# Shaping a minibinder for a Trueperaceae NUDIX hydrolase

The target, a NUDIX hydrolase or one domain of it: MSDEILFEGRVIRVAKRSGRWEVVFHAPAVCVLALRGERGREEVLLVEQLRPAVGQVTWELPAGLVDPGETPAAAARRELAEEVGLAGTLTQLAEVYSSPGFTDEKVTLFMATDLHTVARAGGDEGEEVAFAWRPLRETWARVAAGEVASSAPTLLGLTYALGRAGALAEPS

The starting binder, 65 residues long: SKNEEKELKARLAIVENALEANKADLAKDDPSVSDDDKAELQQFIDKLEKKIEALYAKIRELRAQ

Co-folded model of the target and the binder:
Amino acid sequence: MSDEILFEGRVIRVAKRSGRWEVVFHAPAVCVLALRGERGREEVLLVEQLRPAVGQVTWELPAGLVDPGETPAAAARRELAEEVGLAGTLTQLAEVYSSPGFTDEKVTLFMATDLHTVARAGGDEGEEVAFAWRPLRETWARVAAGEVASSAPTLLGLTYALGRAGALAEPS
Amino acid sequence: SKNEEKELKARLAIVENALEANKADLAKDDPSVSDDDKAELQQFIDKLEKKIEALYAKIRELRAQ
Repeated sequence: MSDEILFEGRVIRVAKRSGRWEVVFHAPAVCVLALRGERGREEVLLVEQLRPAVGQVTWELPAGLVDPGETPAAAARRELAEEVGLAGTLTQLAEVYSSPGFTDEKVTLFMATDLHTVARAGGDEGEEVAFAWRPLRETWARVAAGEVASSAPTLLGLTYALGRAGALAEPS
Repeated sequence: SKNEEKELKARLAIVENALEANKADLAKDDPSVSDDDKAELQQFIDKLEKKIEALYAKIRELRAQ
């Protein structure tokens, strides 16, 4: 593997790999599936934000980058507290590449349970943090139908939540 | 510019949508939600309202140029 660096920015680096592929290097990220409510009436916490890369407003799970020297679990805990003011028990659900056709960005998806409110330490004036609890099933349907722009990790998390709700609806 | 105003309007719509959802949540008056959590939700609603006012002010200022 040989990489010719074409661009080196604050957030990404772009290379031509082996004289052929355009590759984007990106820090690893986390996102958090926070659920509340009773079975059949679950709600999921979503952040609404303008994404310059796609020129659209999206609904996404709370997410952020893993800082140097930080574990994905520590990053998830930090982002949940900073963006939405919550803490809870974190369980890793998945680790996936967001778009391996051109980037090495890896996203670790966590589920947060046993939620409680904490002081929001990092959601400062420079960041537009607009979050709300939204009905899980309706939100999944809207995202899946393309009615609300979103991300692959968000749809993965919503789909996981629906599967878990269905499994919890069975025997007991 | 027109692009700057378009961005401000998009940001405004985002915050207004969040405000509507959070006000509806608070209006449920869910007995399983603690008084402290309801107060925190009210404080978040207040922050969203202040942000909306600031965005409107920026739009008015931009249009006056």

The site spans target strands carrying Arg36, Glu43, Glu48 to Leu50, Val57 and Ala130 to Arg134, and loops carrying Glu38, Thr117, Arg120 and Glu128. All structures and binding effects here come from computation, not measurement.

Mutations are always in the binder. Each design is built from and compared with the reference, the best design so far, initially the starting binder.

## Design 1

Q: In helix 1, Asn17 hydrogen-bonds to target Glu48 and Asp25 pairs with target Arg36; in helix 2, Asp37 hydrogen-bonds to target Thr117. Are Asn17→Ala, Asp25→Glu and Asp37→Lys worth making?

A: Probably not; binding is predicted to fall sharply. No reliable pose emerges. Lost hydrogen bonds may contribute, but the mutations' effects cannot be separated.

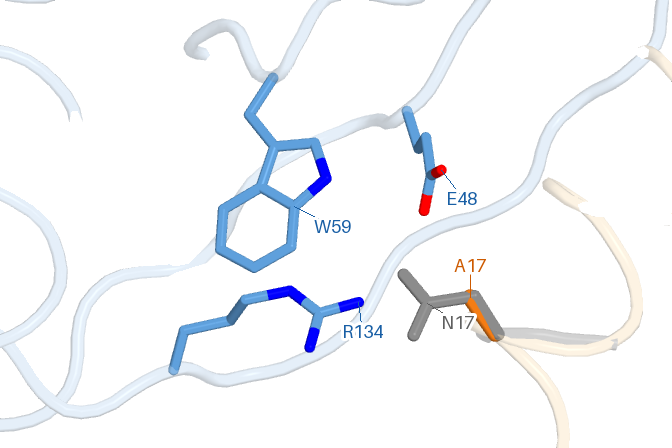
Asn17→Ala overlaid on the reference pose, with the old side chain gray, the new one orange, and target Glu48, Trp59 and Arg134 blue. Dashes in these pictures mark polar contacts in a single prediction; some don't hold up in repeat predictions, and the text doesn't count them.

## Design 2

Q: Glu40, in helix 2, rests against target Thr117. If we make Glu40→Arg, do we lose affinity?

A: Yes, predicted affinity falls steeply. The binder's placement becomes uncertain; a positive charge may be unwelcome near the loop bearing target Arg120.

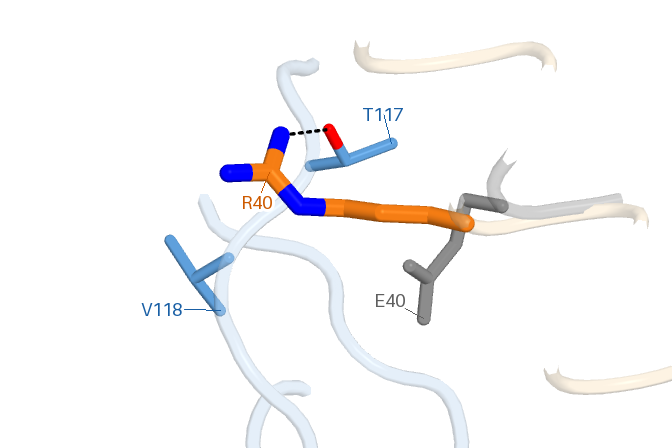
Glu40→Arg beside target Thr117 and Val118.

## Design 3

Q: Glu7 in helix 1 grazes target Leu50, Asp25 pairs with target Arg36, and Phe44 in helix 2 lies against target Arg120 and Phe131. With Glu7→Asp, Asp25→Leu and Phe44→Glu, is the binder better, worse or equivalent?

A: Much worse, by prediction. It finds no dependable pose, plausibly because a salt bridge and aromatic packing disappear together.

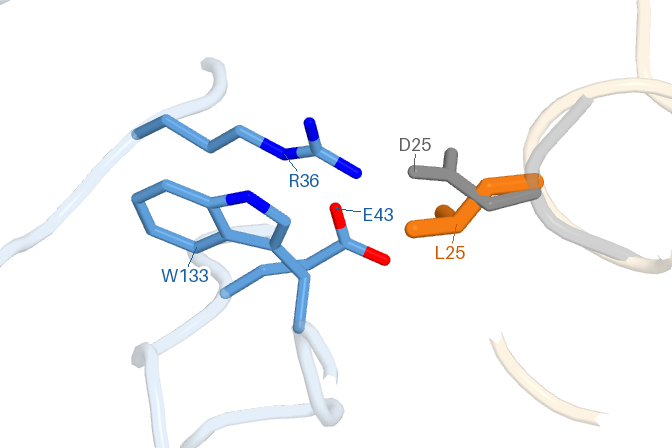
Asp25→Leu overlaid on the reference pose, with target Arg36, Glu43 and Trp133.

## Design 4

Q: In helix 1, Ala18 meets target Ala130 and Ala21 brushes target Ala132 and Arg134; Phe44 contacts target Arg120 and Phe131. Does the Ala18→Gln, Ala21→Gln, Phe44→Tyr variant lose affinity?

A: Yes, a large loss is predicted. No convincing complex forms; perhaps the glutamines crowd the target strand where alanines fit.

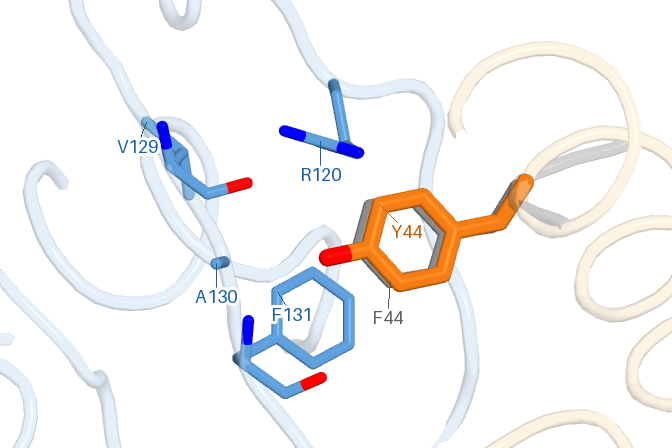
Phe44→Tyr overlaid on the reference pose, with target Arg120 and Phe131.

## Design 5

Q: Arg11 in helix 1 has no stable partner, Ala18 meets target Ala130, and Phe44 contacts target Arg120 and Phe131. Do Arg11→Gln, Ala18→Arg and Phe44→Ile hurt binding?

A: Yes, predicted binding suffers badly. The pose is unresolved, with crowding at position 18 and the missing aromatic ring both possible causes.

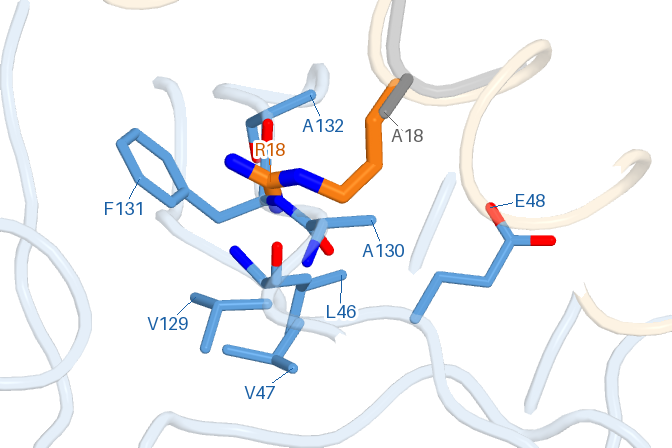
Ala18→Arg overlaid on the reference pose, with target Glu48, Ala130 and Ala132.

## Design 6

Q: Leu19, in helix 1, makes no lasting contact with the target. Is Leu19→Ala worth making?

A: Probably, yes. A gain in binding is predicted, and this design becomes the reference. Alanine also lacks a steady partner, so contacts do not explain the gain.

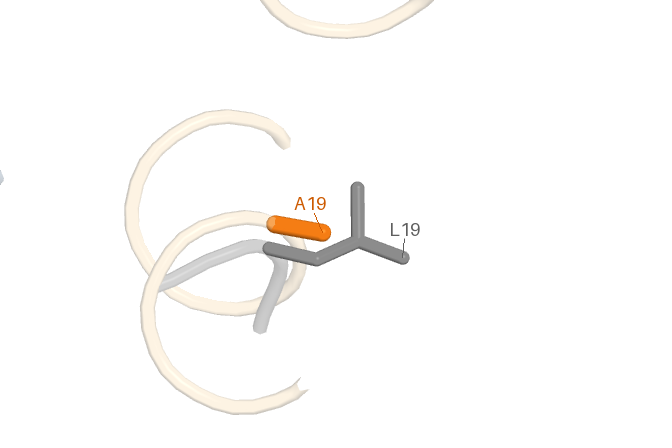
Leu19→Ala, with no target residue near enough to draw.

## Design 7

Q: Asp25 forms a salt bridge with target Arg36. If we make Asp25→Ile, do we lose affinity?

A: Yes, computed affinity drops sharply. No trustworthy pose remains. Isoleucine cannot hydrogen-bond through its side chain, which probably makes it a poor neighbour for target Arg36 and Glu43.

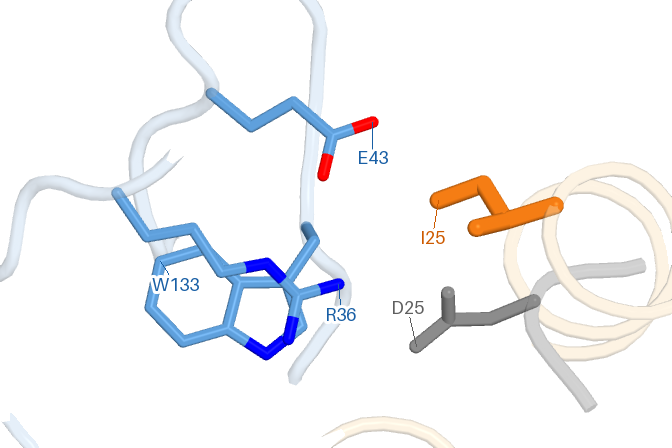
Asp25→Ile beside target Arg36, Glu43 and Trp133.

## Design 8

Q: Ile14 in helix 1 nestles against target Glu48, Gln49, Leu50 and Val57; Ala21 brushes target Ala132 and Arg134; Glu40 now lacks a steady partner. Are Ile14→Tyr, Ala21→Phe and Glu40→Arg together better, worse or equivalent?

A: Far worse in predicted binding, with no settled pose. Glu40→Arg is harmful alone in design 2, so the larger rings cannot be blamed with confidence.

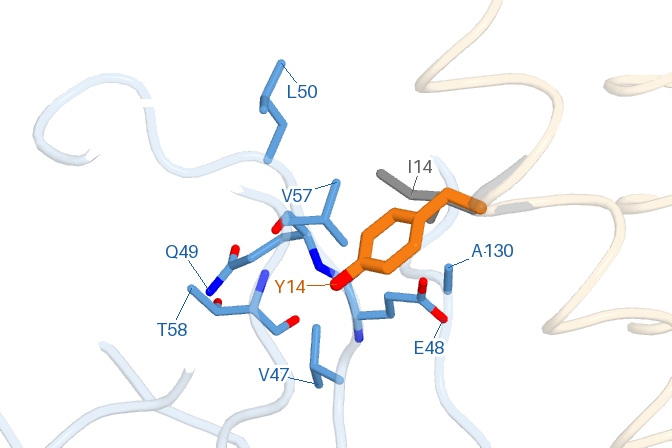
Ile14→Tyr overlaid on the reference pose, with target Glu48, Gln49, Leu50 and Val57.

## Design 9

Q: Ala18 touches target Ala130, Asp25 pairs with target Arg36, and Phe44 meets target Arg120 and Phe131. Does the Ala18→Leu, Asp25→Trp, Phe44→His variant lose affinity?

A: Yes, a heavy loss is expected. The binder cannot be placed reliably, possibly because helix 1 gains bulk while losing a polar contact.

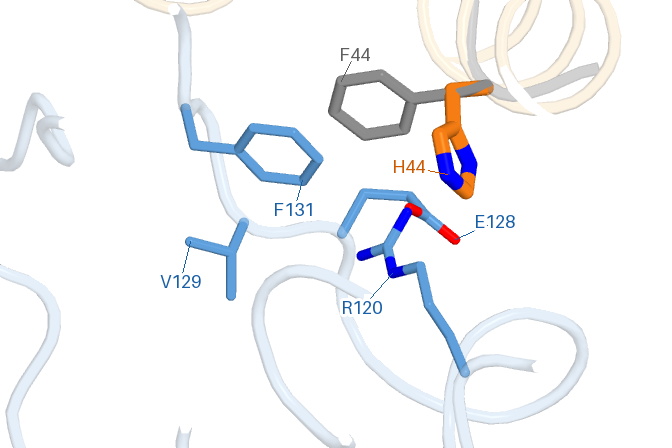
Phe44→His overlaid on the reference pose, with target Arg120, Glu128 and Phe131.

## Design 10

Q: Leu41, in helix 2, has no persistent target contact. Does Leu41→Gln hurt binding?

A: No, predicted binding is essentially unchanged. Glutamine does not engage the target either, which may explain the tolerance. The reference keeps leucine.

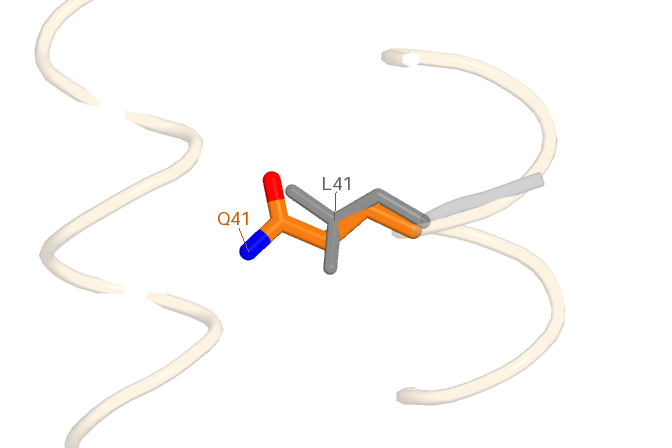
Leu41→Gln, with no target residue close enough to show.

## Design 11

Q: Asp25 offers its negative charge to target Arg36. Is Asp25→Met worth making?

A: Probably not; a steep fall in binding is predicted, and the pose is uncertain. Flexible methionine fares like branched isoleucine, suggesting that lost polarity matters more than branching.

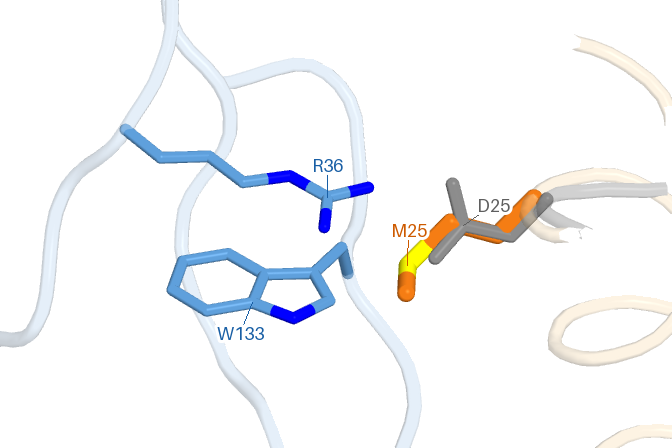
Asp25→Met overlaid on the reference pose, with target Arg36 and Trp133.

## Design 12

Q: Ile14 sits against target Glu48 to Leu50 and Val57, Ala21 skims target Ala132 and Arg134, and Glu40 has no regular partner. If we make Ile14→Trp, Ala21→Asp and Glu40→His, do we lose affinity?

A: Yes, modelled affinity falls greatly. No clear pose emerges. Tryptophan may be too large for its patch, though the other mutations could also be responsible.

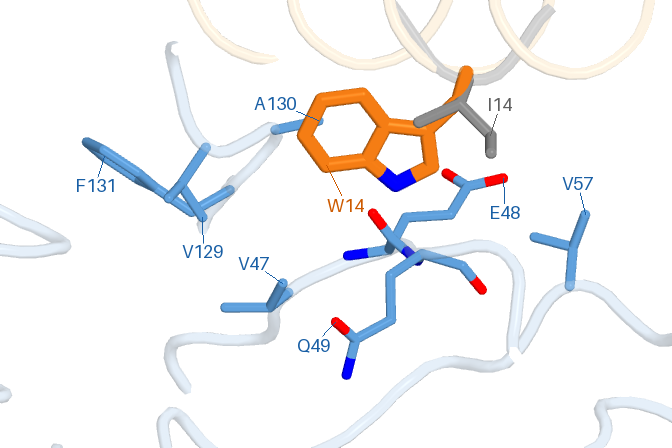
Ile14→Trp overlaid on the reference pose, with target Glu48, Gln49 and Val57.

## Design 13

Q: Phe44 lies against target Arg120 and Phe131. Does Phe44→Tyr alone give a better, worse or equivalent binder?

A: A better binder, by prediction, and the new reference. Tyrosine keeps the packing and adds a hydrogen bond to the backbone of target Phe131, the likely source of the gain. This points to the glutamines as the trouble in design 4, although that design also lacks Ala19.

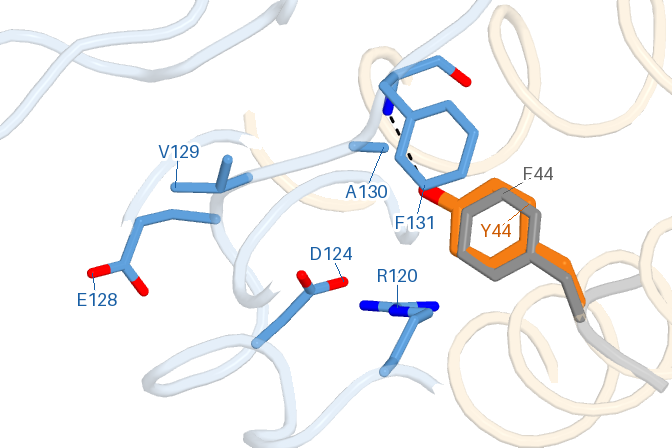
Phe44→Tyr beside target Arg120, Val129 and Phe131.

## Design 14

Q: Asp25 pairs with target Arg36; in helix 2, Lys51 pairs with target Asp124 and Ala54 has no stable contact. Does the Asp25→Ser, Lys51→Arg, Ala54→Glu variant lose affinity?

A: No, it gains greatly in predicted affinity and becomes the reference. Ser25 hydrogen-bonds to target Arg36 and Glu43, Arg51 lies along target Glu128 in a salt bridge, and Glu54 stays unengaged. A small, neutral hydroxyl may suit the mixed charges around position 25, but no mutation can be credited alone.

Elsewhere, binder Arg11 gains a hydrogen bond to the backbone of target Gly126, while binder Ala21 and Asn22 settle against target Arg134 and Ala132, respectively. Binder Glu7 and Ile14 leave target Leu50, and binder Ala18 leaves target Ala130.

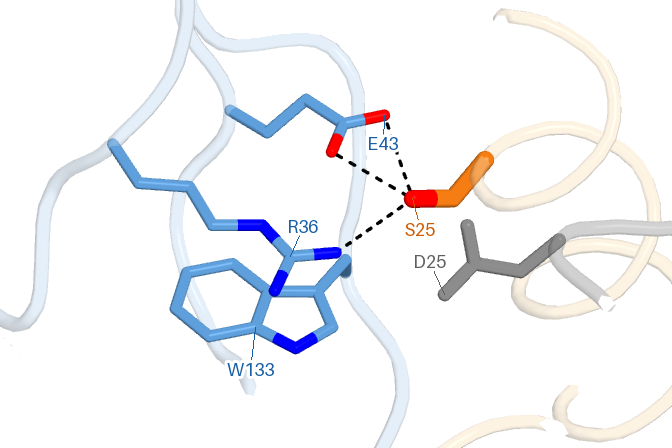
Asp25→Ser beside target Arg36, Glu43 and Trp133.

## Design 15

Q: Asn17 now rests on target Glu48 and hydrogen-bonds to target Arg134. Does Asn17→Lys hurt binding?

A: Yes, it hurts predicted binding. Lysine still touches target Glu48 but loses the bond to target Arg134, whose positive charge may repel it. The bond from binder Arg11 to target Gly126 also disappears.

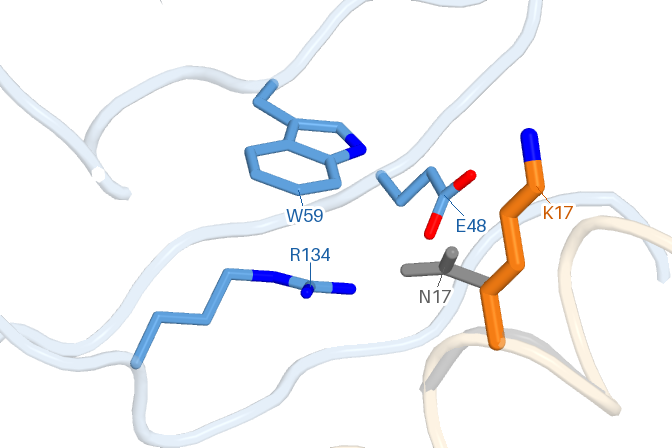
Asn17→Lys beside target Glu48, Trp59 and Arg134.

## Design 16

Q: Along helix 1, Ala21 touches target Arg134, Asn22 hydrogen-bonds to the backbone of target Phe131 and Trp133, and Lys28 pairs with target Glu43. Are Ala21→Asp, Asn22→Tyr and Lys28→Gln worth making?

A: Probably not; predicted binding drops severely. No reliable pose survives, perhaps because the backbone-binding amide and the salt bridge go together.

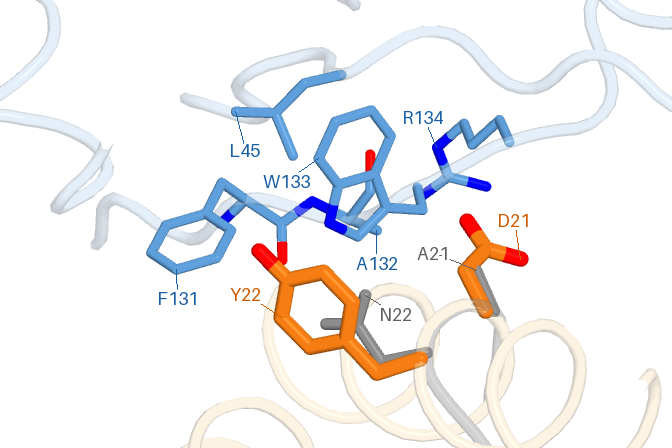
Asn22→Tyr and Ala21→Asp overlaid on the reference pose, with target Phe131 to Arg134.

## Design 17

Q: Ala21 meets target Arg134, loop residue Pro31 rests on target Glu38, and Asp37 hydrogen-bonds to target Thr117. If we make Ala21→Leu, Pro31→Tyr and Asp37→His, do we lose affinity?

A: Yes, expected affinity falls a long way. The placement is doubtful; crowding, a reshaped loop or lost hydrogen bonds could each contribute.

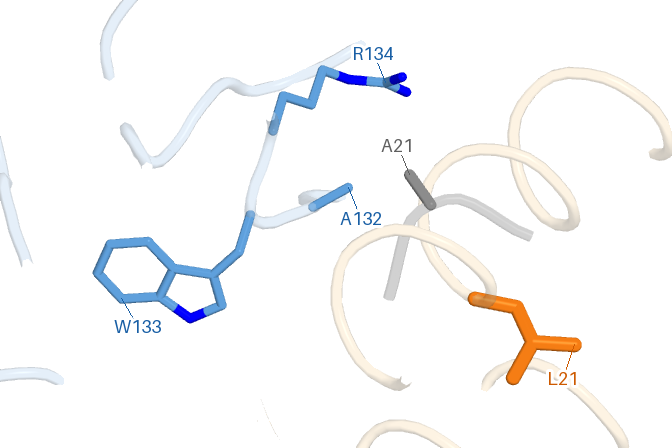
Ala21→Leu overlaid on the reference pose, with target Ala132, Trp133 and Arg134.

## What this target wants

Design 14 is the best overall, with a confidently modelled interface and far better predicted binding than the start. It carries Leu19→Ala, Asp25→Ser, Phe44→Tyr, Lys51→Arg and Ala54→Glu.

Its sequence: SKNEEKELKARLAIVENAAEANKASLAKDDPSVSDDDKAELQQYIDKLEKRIEELYAKIRELRAQ

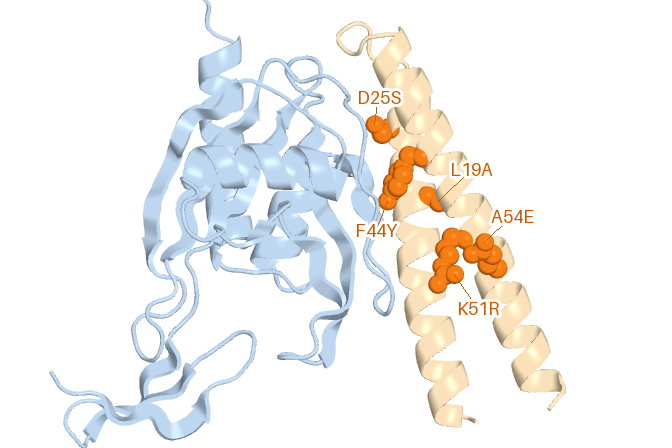
The final complex, with the target pale blue, the binder pale orange and the changed side chains as orange spheres.

The predictions favor hydrogen bonds to the target's strand backbone around Phe131, supplied by the binder's Asn22 amide and Tyr44 hydroxyl. They also favor a small polar residue at binder position 25, facing target Arg36 and Glu43, and alanine at 19, for reasons the contacts leave open.

Supporting these, binder Ile14 provides aliphatic packing near target Val57, while binder Asn17 and Asp37 hydrogen-bond to target Arg134 and Thr117, respectively. Positive side chains at binder positions 28 and 51 meet target Glu43 and Glu128.

Predictions for single mutations argue against hydrophobic residues at 25, arginine at 40 and lysine at 17. Larger side chains at 14, 18 and 21, and nonaromatic ones at 44, also look unfavorable, though that evidence comes only from combined mutations.